# Paired mutations in a nanobody against signal peptidase I

The target is signal peptidase I from [Leptolyngbya] sp. PCC 7376. Residues are numbered sequentially along each chain.

Target sequence: MVQISGDSMYPTYRDGTRVLVNLDAYLQKTPESKDVVLALHPFKIGVYIIKRVSHVTDDGRYFVVGDNSFSSSDSRGFGPLRLEKILGRVIETRSHE

Starting nanobody: QVQLVESGGGLVQAGGSLRLSCAASGSTFSIYTLGWYRQAPGKERELVAAISSDGYTYYADSVKGRFTISRDNAKNTVYLQMNSLKPEDTAVYYCNFFDQSRLRGRLYDENYWGKGTPVTVSS

Co-folded model of the target and the binder:
């Protein structure tokens, strides 16, 4: 279980929302466009981020963006992520009840 | 196992420039995110600039446009070019090499710090 902090995935996930993460999602598969992922921040030690994969770059890295068009620190600023920075896929188990 | 040695600090007048260097020994550093942190007396250490293994850069807002980070993987060295220095840039500057990753289901966490190089910017 992971709790969302901040507004970068608004309105998909609000601040404080708890989501499930499949940590085995990418052991045998690679992330795809539109997956929501838990990842390690590429520059900030010990910081985890939740973002959506926008696309895979030509060199095989993952460009991630927040769903909030007004507020997100993501690949537009820190660049695309290597696979080893992507920890798992966010599973939407209860968000539409 | 990795040893980091900073150099290039010193005393400089406001508006001046310095170039910090940090060389690593004991490991191939191509996988690490390389960074410069600074700590002024009585303040917490803050991230100033970082450069990823792929060459993407991050800068604190307070230094954007004035500082440039770069890396030379062949020399295991990271540089911080500091231009237009201000008295508020006065601090001890530390280099950092880190890699946090997941490989085959296991998390790996490597984090190395230099001992710091003092920078003083006088008015």

The structures and the binding effects described here are all model-based predictions, and none has been tested by experiment.

1. All told, the Ile31 to Arg, Leu107 to Phe variant is predicted to bind the target more strongly than the starting nanobody, and it becomes the template. Ile31, in CDR1, has no steady contact with the target. Arg31 forms a salt bridge with target Glu84, although it also sits close to the like-charged Arg82. In CDR3, residue 107 makes only marginal contact either way, with target Leu87 as Leu and with Leu40 as Phe. Binder Leu103 now packs against Glu84, while Gln100 no longer packs against Leu40. The new charge pairing at position 31 is the likelier source of the gain, but the two mutations are not separated.

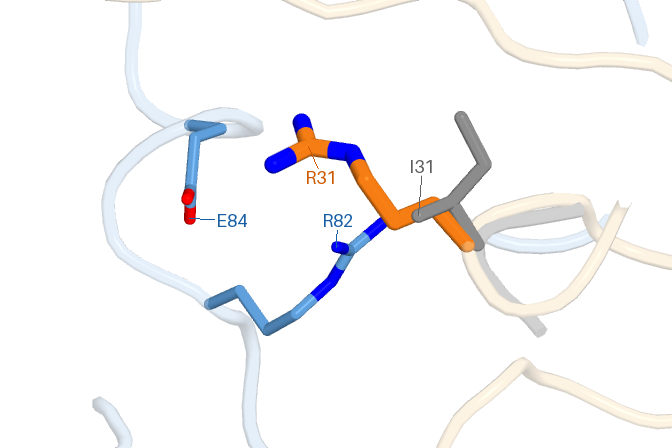
Close-up of Ile31 to Arg with target Arg82 and Glu84; the old side chain is gray, the new one orange and the target's residues blue. Throughout, dashed lines are the polar contacts of just the one model drawn; the discussion ignores those that don't recur across predictions.

2. In our computational screen, Arg31 to Tyr with Tyr56 to Thr is predicted to weaken binding greatly, and the template is retained. In the template, Arg31 pairs with target Glu84, and Tyr56, in CDR2, packs against target Gly79 and Pro80. The variant is not placed reliably on the target, so no new contacts can be read for either residue. Tyr lacks the positive charge that pairs with Glu84, and Thr is much smaller than Tyr; either change could contribute.

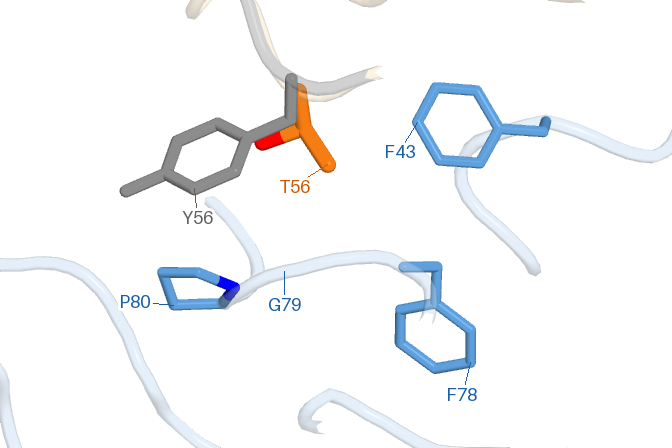
Close-up of Tyr56 to Thr, with the variant laid onto the earlier design's pose, near target Phe43, Phe78, Gly79 and Pro80.

3. For binding to the target, Asp54 to Glu combined with Asn96 to Asp is predicted to be severely harmful, so the template does not change. Asp54, in CDR2, forms a salt bridge with target Arg61, and Asn96, in CDR3, lies at the edge of contact with target Ile45. The model gives no dependable position for the variant. Glu keeps the negative charge but is longer, while Asp96 places a new charge near a hydrophobic residue. The contacts do not show which mutation matters more.

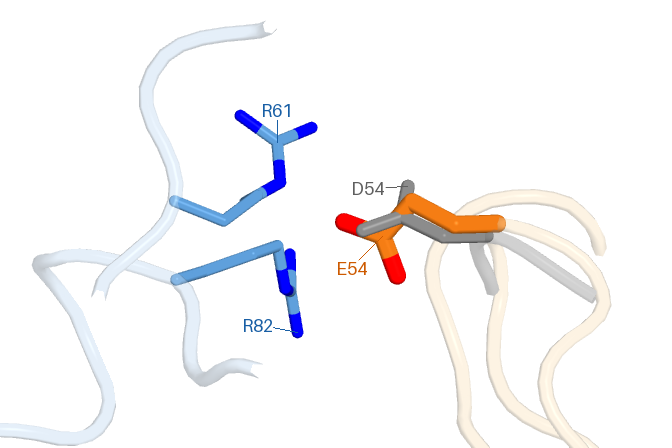
Close-up of Asp54 to Glu, with the variant laid onto the earlier design's pose, near target Arg61 and Arg82.

4. Phe98 to Ile together with Leu103 to Phe probably impairs binding, by a large predicted margin, and the template stays in place. Phe98, in CDR3, packs against target Phe43 and Ile45, and Leu103 packs against target Glu84. The variant's binding pose is too uncertain to show what replaces these contacts. Ile is hydrophobic but not aromatic, so a poorer match to Phe43 is one possible reason. Phe103 may also contribute.

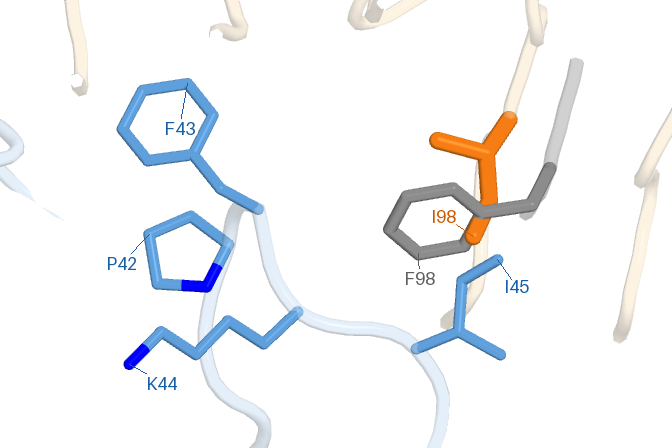
Close-up of Phe98 to Ile near target Pro42, Phe43, Lys44 and Ile45.

5. Affinity of the binder for the target following Ala50 to Glu and Tyr56 to Met, with the template as reference, is predicted to decrease sharply; the template is kept. Ala50, in CDR2, packs against target Phe43, and Tyr56 packs against Gly79 and Pro80. Neither new side chain can be located with confidence. Glu50 would bring a larger, charged group to a hydrophobic contact, which plausibly disfavors binding, but the part played by Met56 is unresolved.

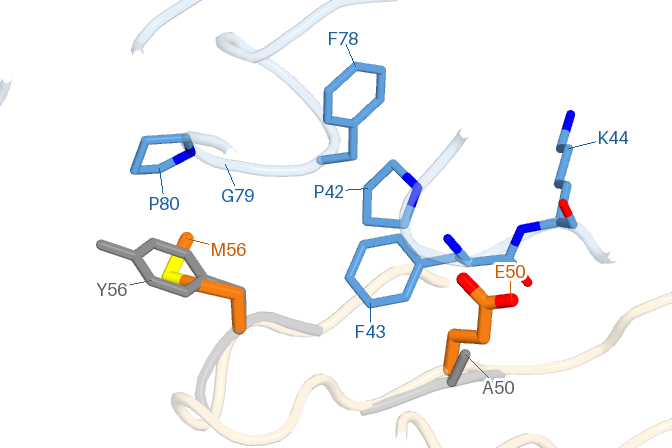
Close-up of Tyr56 to Met and Ala50 to Glu, with the variant laid onto the earlier design's pose, near target Pro42, Phe43, Lys44, Phe78, Gly79 and Pro80.

6. All told, the Gln100 to Tyr, Phe107 to Leu variant is predicted to bind the target much more weakly, and the template remains the reference. The side chain of Gln100, in CDR3, hydrogen-bonds to the backbone of target Gly46, while its own backbone hydrogen-bonds to Lys85. Tyr100 keeps the Lys85 bond and packs against Leu40, but loses the bond to Gly46. Residue 107 touches the target only lightly before and after, and binder Trp113 loses its packing against Ile45. The missing Gly46 bond may explain part of the drop.

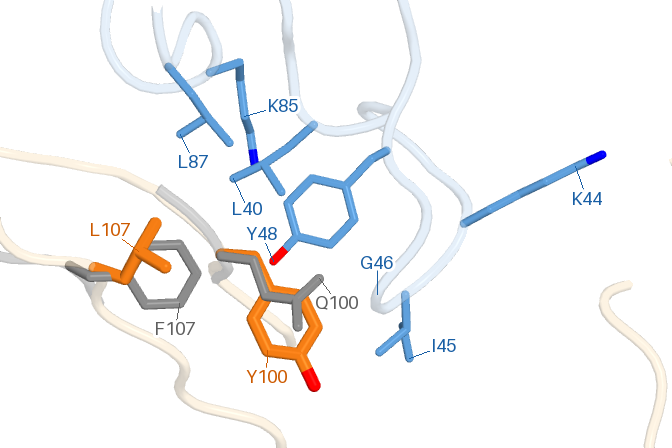
Close-up of Gln100 to Tyr and Phe107 to Leu near target Leu40, Lys44, Ile45, Gly46, Tyr48, Lys85 and Leu87.

7. In our computational screen, Asp99 to Arg with Gln100 to Tyr is predicted to weaken binding greatly, leaving the template as it was. Asp99, in CDR3, lies at the edge of contact with target Lys85, whereas Arg99 lies equally lightly against Glu84. Here Tyr100 retains the hydrogen bond to the Gly46 backbone as well as packing against Leu40 and Lys85. The losses fall nearby: Ser101 leaves Glu84, and Arg102 gives up its bonds to the backbones of Leu23 and Glu84. Placing a positive charge near Lys85 may disturb this part of the loop.

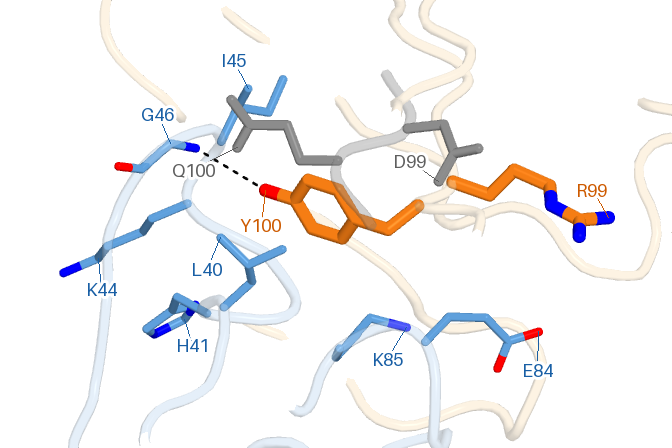
Close-up of Gln100 to Tyr and Asp99 to Arg near target Leu40, His41, Lys44, Ile45, Gly46, Glu84 and Lys85.

8. For binding to the target, Ser101 to Tyr combined with Gly105 to Ala is predicted to be severely harmful, and the template is unchanged. Both residues are in CDR3. Ser101 packs against target Glu84, and Gly105 only grazes Leu27. The variant has no trustworthy placement on the target, so the contacts do not explain the result. Both new side chains are larger than the ones they replace, and their effects cannot be separated here.

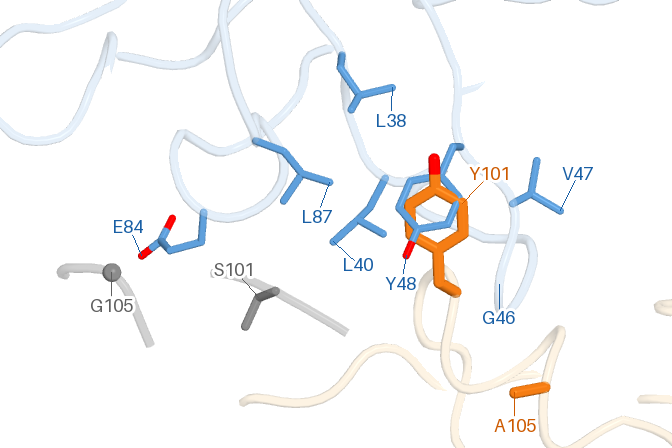
Close-up of Ser101 to Tyr and Gly105 to Ala, with the variant laid onto the earlier design's pose, near target Leu38, Leu40, Gly46, Val47, Tyr48, Glu84 and Leu87.

9. Tyr56 to Leu together with Tyr58 to Met is predicted to impair binding, and the template is not replaced. Leu56 still packs against target Gly79 but loses Pro80. Met58, also in CDR2, keeps the contact with Phe43 made by Tyr58 and adds Phe78. Elsewhere Gln100 gains packing against Leu40, while Trp113 loses Ile45. The contacts are partly rearranged rather than simply lost; replacing two aromatic side chains with aliphatic ones may account for the predicted decline.

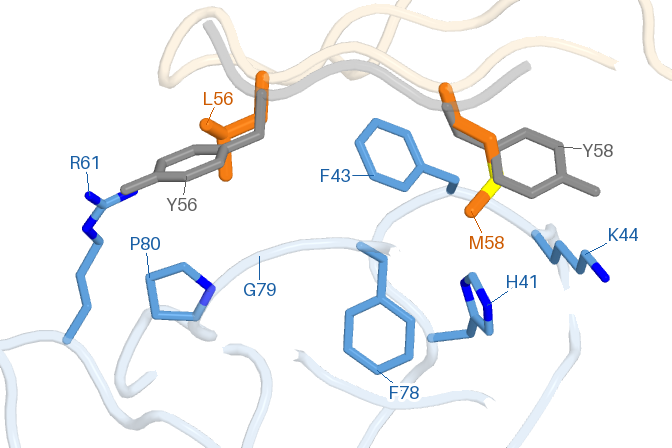
Close-up of Tyr56 to Leu and Tyr58 to Met near target His41, Phe43, Lys44, Arg61, Phe78, Gly79 and Pro80.

10. Affinity of the binder for the target following Tyr58 to Phe and Phe107 to Tyr, with the template as reference, is predicted to be about the same, and the template is carried on. Phe58 packs against target Phe43 just as Tyr58 does. Residue 107 moves from a marginal contact with Leu40 to equally marginal ones with Leu23 and Leu87. Phe58 keeps the aromatic ring and lacks only the hydroxyl, which suggests that the hydroxyl contributes little.

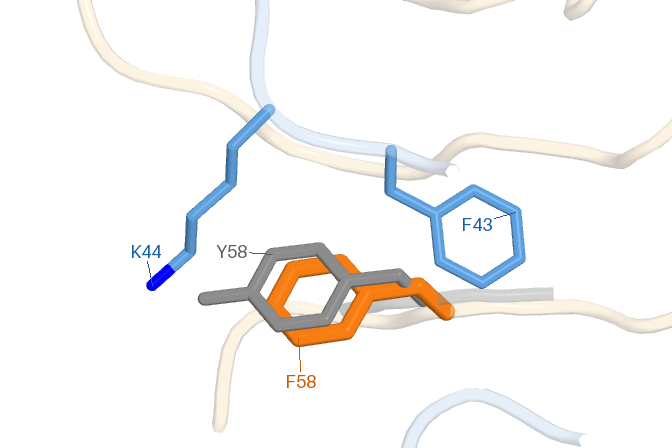
Close-up of Tyr58 to Phe near target Phe43 and Lys44.

11. All told, the Ser53 to Asp, Asp99 to Asn variant is predicted to bind the target more strongly, and it becomes the new template. Ser53, in CDR2, makes only slight contact with target Arg82; Asp53 forms salt bridges with both Arg61 and Arg82. At position 99, slight contact with Lys85 gives way to a hydrogen bond from Asn. Binder Arg31 also comes to pack against Arg82. A negative charge beside two arginines is a plausible source of the gain, though Asn99 may share in it.

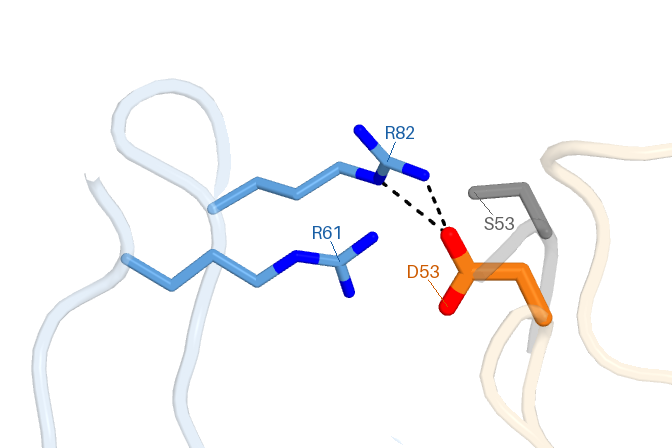
Close-up of Ser53 to Asp near target Arg61 and Arg82.

12. In our computational screen, Tyr56 to Met with Phe98 to Ile is predicted to weaken binding greatly, so the template stands. In this template Tyr56 packs against target Phe78, Gly79 and Pro80; Met56 packs against Arg61 instead. Ile98 keeps Ile45 but loses Phe43. Thr33, in CDR1, loses both its hydrogen bond to the Pro42 backbone and its packing against Phe43, and Arg31 leaves Arg82. New contacts from Tyr37 to Ile45, Leu47 to Phe43 and Asp54 to Arg82 do not appear to compensate. The loss of two aromatic side chains probably weakens the hydrophobic contacts.

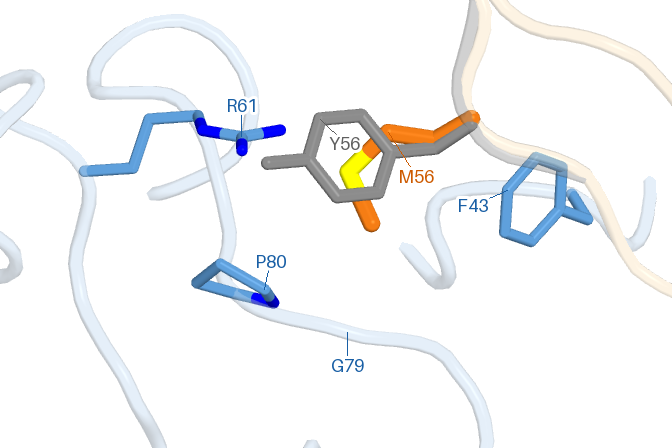
Close-up of Tyr56 to Met, with the old binder laid onto the new pose, near target Phe43, Arg61, Gly79 and Pro80.

13. For binding to the target, Tyr56 to Pro combined with Leu103 to Tyr is predicted to be harmful, and the template is retained. Pro56 makes only slight contact with target Phe43 and Arg61, in place of the packing against Phe78, Gly79 and Pro80. Tyr103 still packs against Glu84, as Leu103 does. Thr33 loses its bond to the Pro42 backbone, Ser52 leaves Phe43 and Arg31 leaves Arg82, while Leu47 and Asp54 gain contacts. The small, non-aromatic Pro56 seems the likelier cause, but this is not isolated.

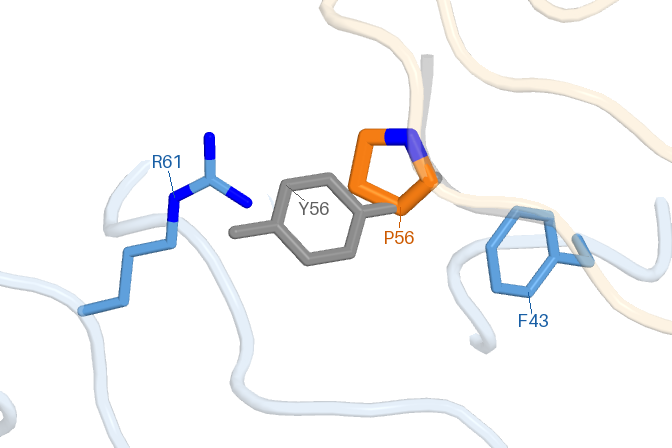
Close-up of Tyr56 to Pro, with the old binder laid onto the new pose, near target Phe43 and Arg61.

14. Ser101 to Tyr together with Leu103 to Arg is predicted to improve binding, and this variant becomes the template. Tyr101 packs against target Glu84, as Ser101 does. Arg103 replaces the packing of Leu103 against the same residue with a salt bridge. Opposite charges offer a simple reason for the predicted gain, although Tyr101 may also help. Tyr101 is evidently tolerated in this setting, despite its presence in the unfavorable pair with Ala105.

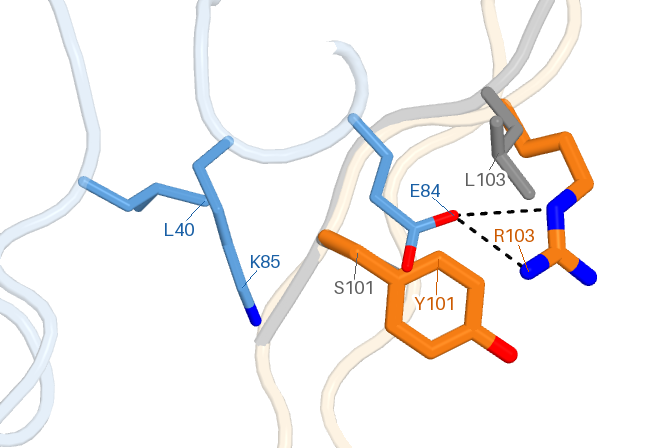
Close-up of Ser101 to Tyr and Leu103 to Arg near target Leu40, Glu84 and Lys85.

15. Affinity of the binder for the target following Gln100 to Tyr and Arg103 to Asn, with the template as reference, is predicted to decrease sharply, and the template is kept. Tyr100 packs against target Ile45 and Gly46 and keeps its backbone bond to Lys85, but the side-chain bond to the Gly46 backbone is gone. Asn103 has no steady contact, so the salt bridge with Glu84 is lost too. Asn is uncharged and cannot replace that pairing; both losses may contribute.

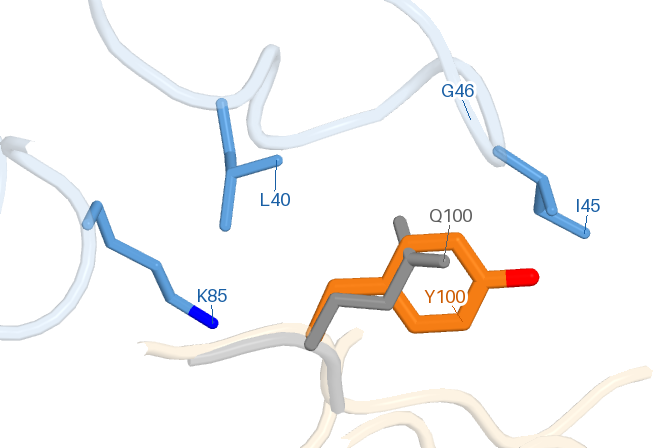
Close-up of Gln100 to Tyr near target Leu40, Ile45, Gly46 and Lys85.

16. All told, the Asn99 to Ser, Gln100 to Trp variant is predicted to bind the target much more weakly, and the template is not displaced. Ser99 loses the hydrogen bond to target Lys85. Trp100 packs broadly, against Leu40, His41, Gly46, Val47 and Tyr48, and keeps its backbone bond to Lys85, but loses the side-chain bond to the Gly46 backbone. Thr33 also loses its bond to the Pro42 backbone, and Tyr56 its packing against Phe78. The added packing apparently does not offset the lost polar contacts.

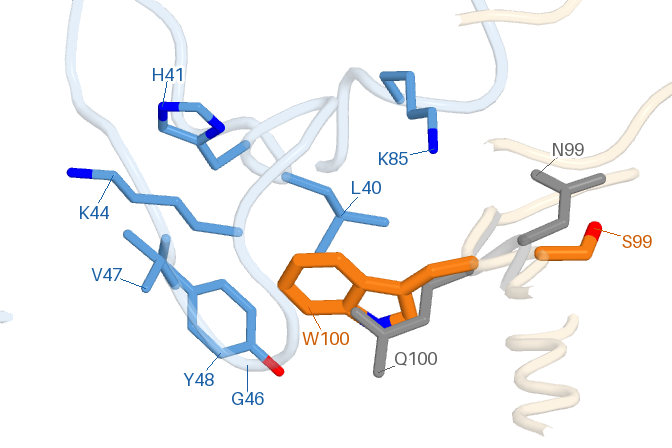
Close-up of Gln100 to Trp and Asn99 to Ser near target Leu40, His41, Lys44, Gly46, Val47, Tyr48 and Lys85.

The best design overall is the template set by the Ser101 to Tyr, Leu103 to Arg variant. It also carries Arg31, Asp53, Asn99 and Phe107, and is predicted to bind far more strongly than the starting nanobody. Its modelled interface is held with moderate confidence.

Final nanobody: QVQLVESGGGLVQAGGSLRLSCAASGSTFSRYTLGWYRQAPGKERELVAAISDDGYTYYADSVKGRFTISRDNAKNTVYLQMNSLKPEDTAVYYCNFFNQYRRRGRFYDENYWGKGTPVTVSS

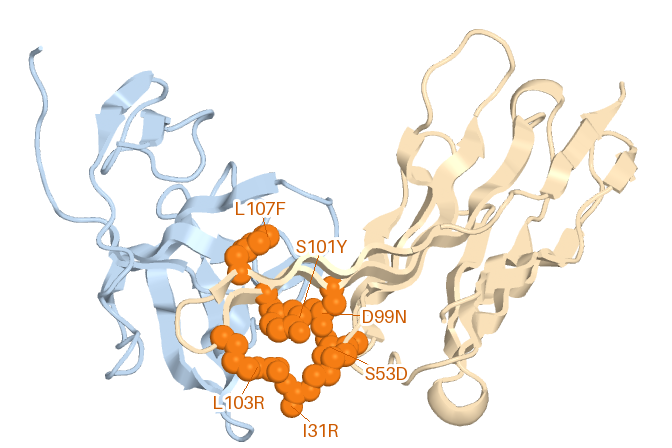
The whole final complex, with the target pale blue, the binder pale orange and the side chains that differ from the start shown as orange spheres.

## What this target wants from a binder

The predictions favor matching charge on the polar side of the site. Target Glu84 suits a positive side chain: Arg31 and Arg103 both pair with it, and each arrives in a variant with a predicted gain. Target Arg61 and Arg82 suit negative ones, supplied by Asp53 and Asp54. Lengthening Asp54 to Glu is best avoided, although its only test includes a second mutation.

Around target Phe43, Ile45, Phe78, Gly79 and Pro80, the predictions favor aromatic side chains. Tyr56 is the clearest case: Thr, Met, Leu and Pro all appear there only in weaker variants, though always with a partner mutation. Phe98 likewise looks better than Ile. At position 58, Tyr and Phe appear interchangeable. Ala50 is best left small and uncharged.

Gln100 is best kept. Every variant with Tyr or Trp there is predicted to be much weaker, even the one that keeps the Gly46 bond, so that bond cannot be the whole explanation. Next to it, Asn99 suits Lys85 in the best design, while Arg and Ser occur only in much weaker pairs. Position 107 makes little contact and offers no firm lesson. Since every variant carries two mutations, these preferences remain inferences about positions, not isolated effects.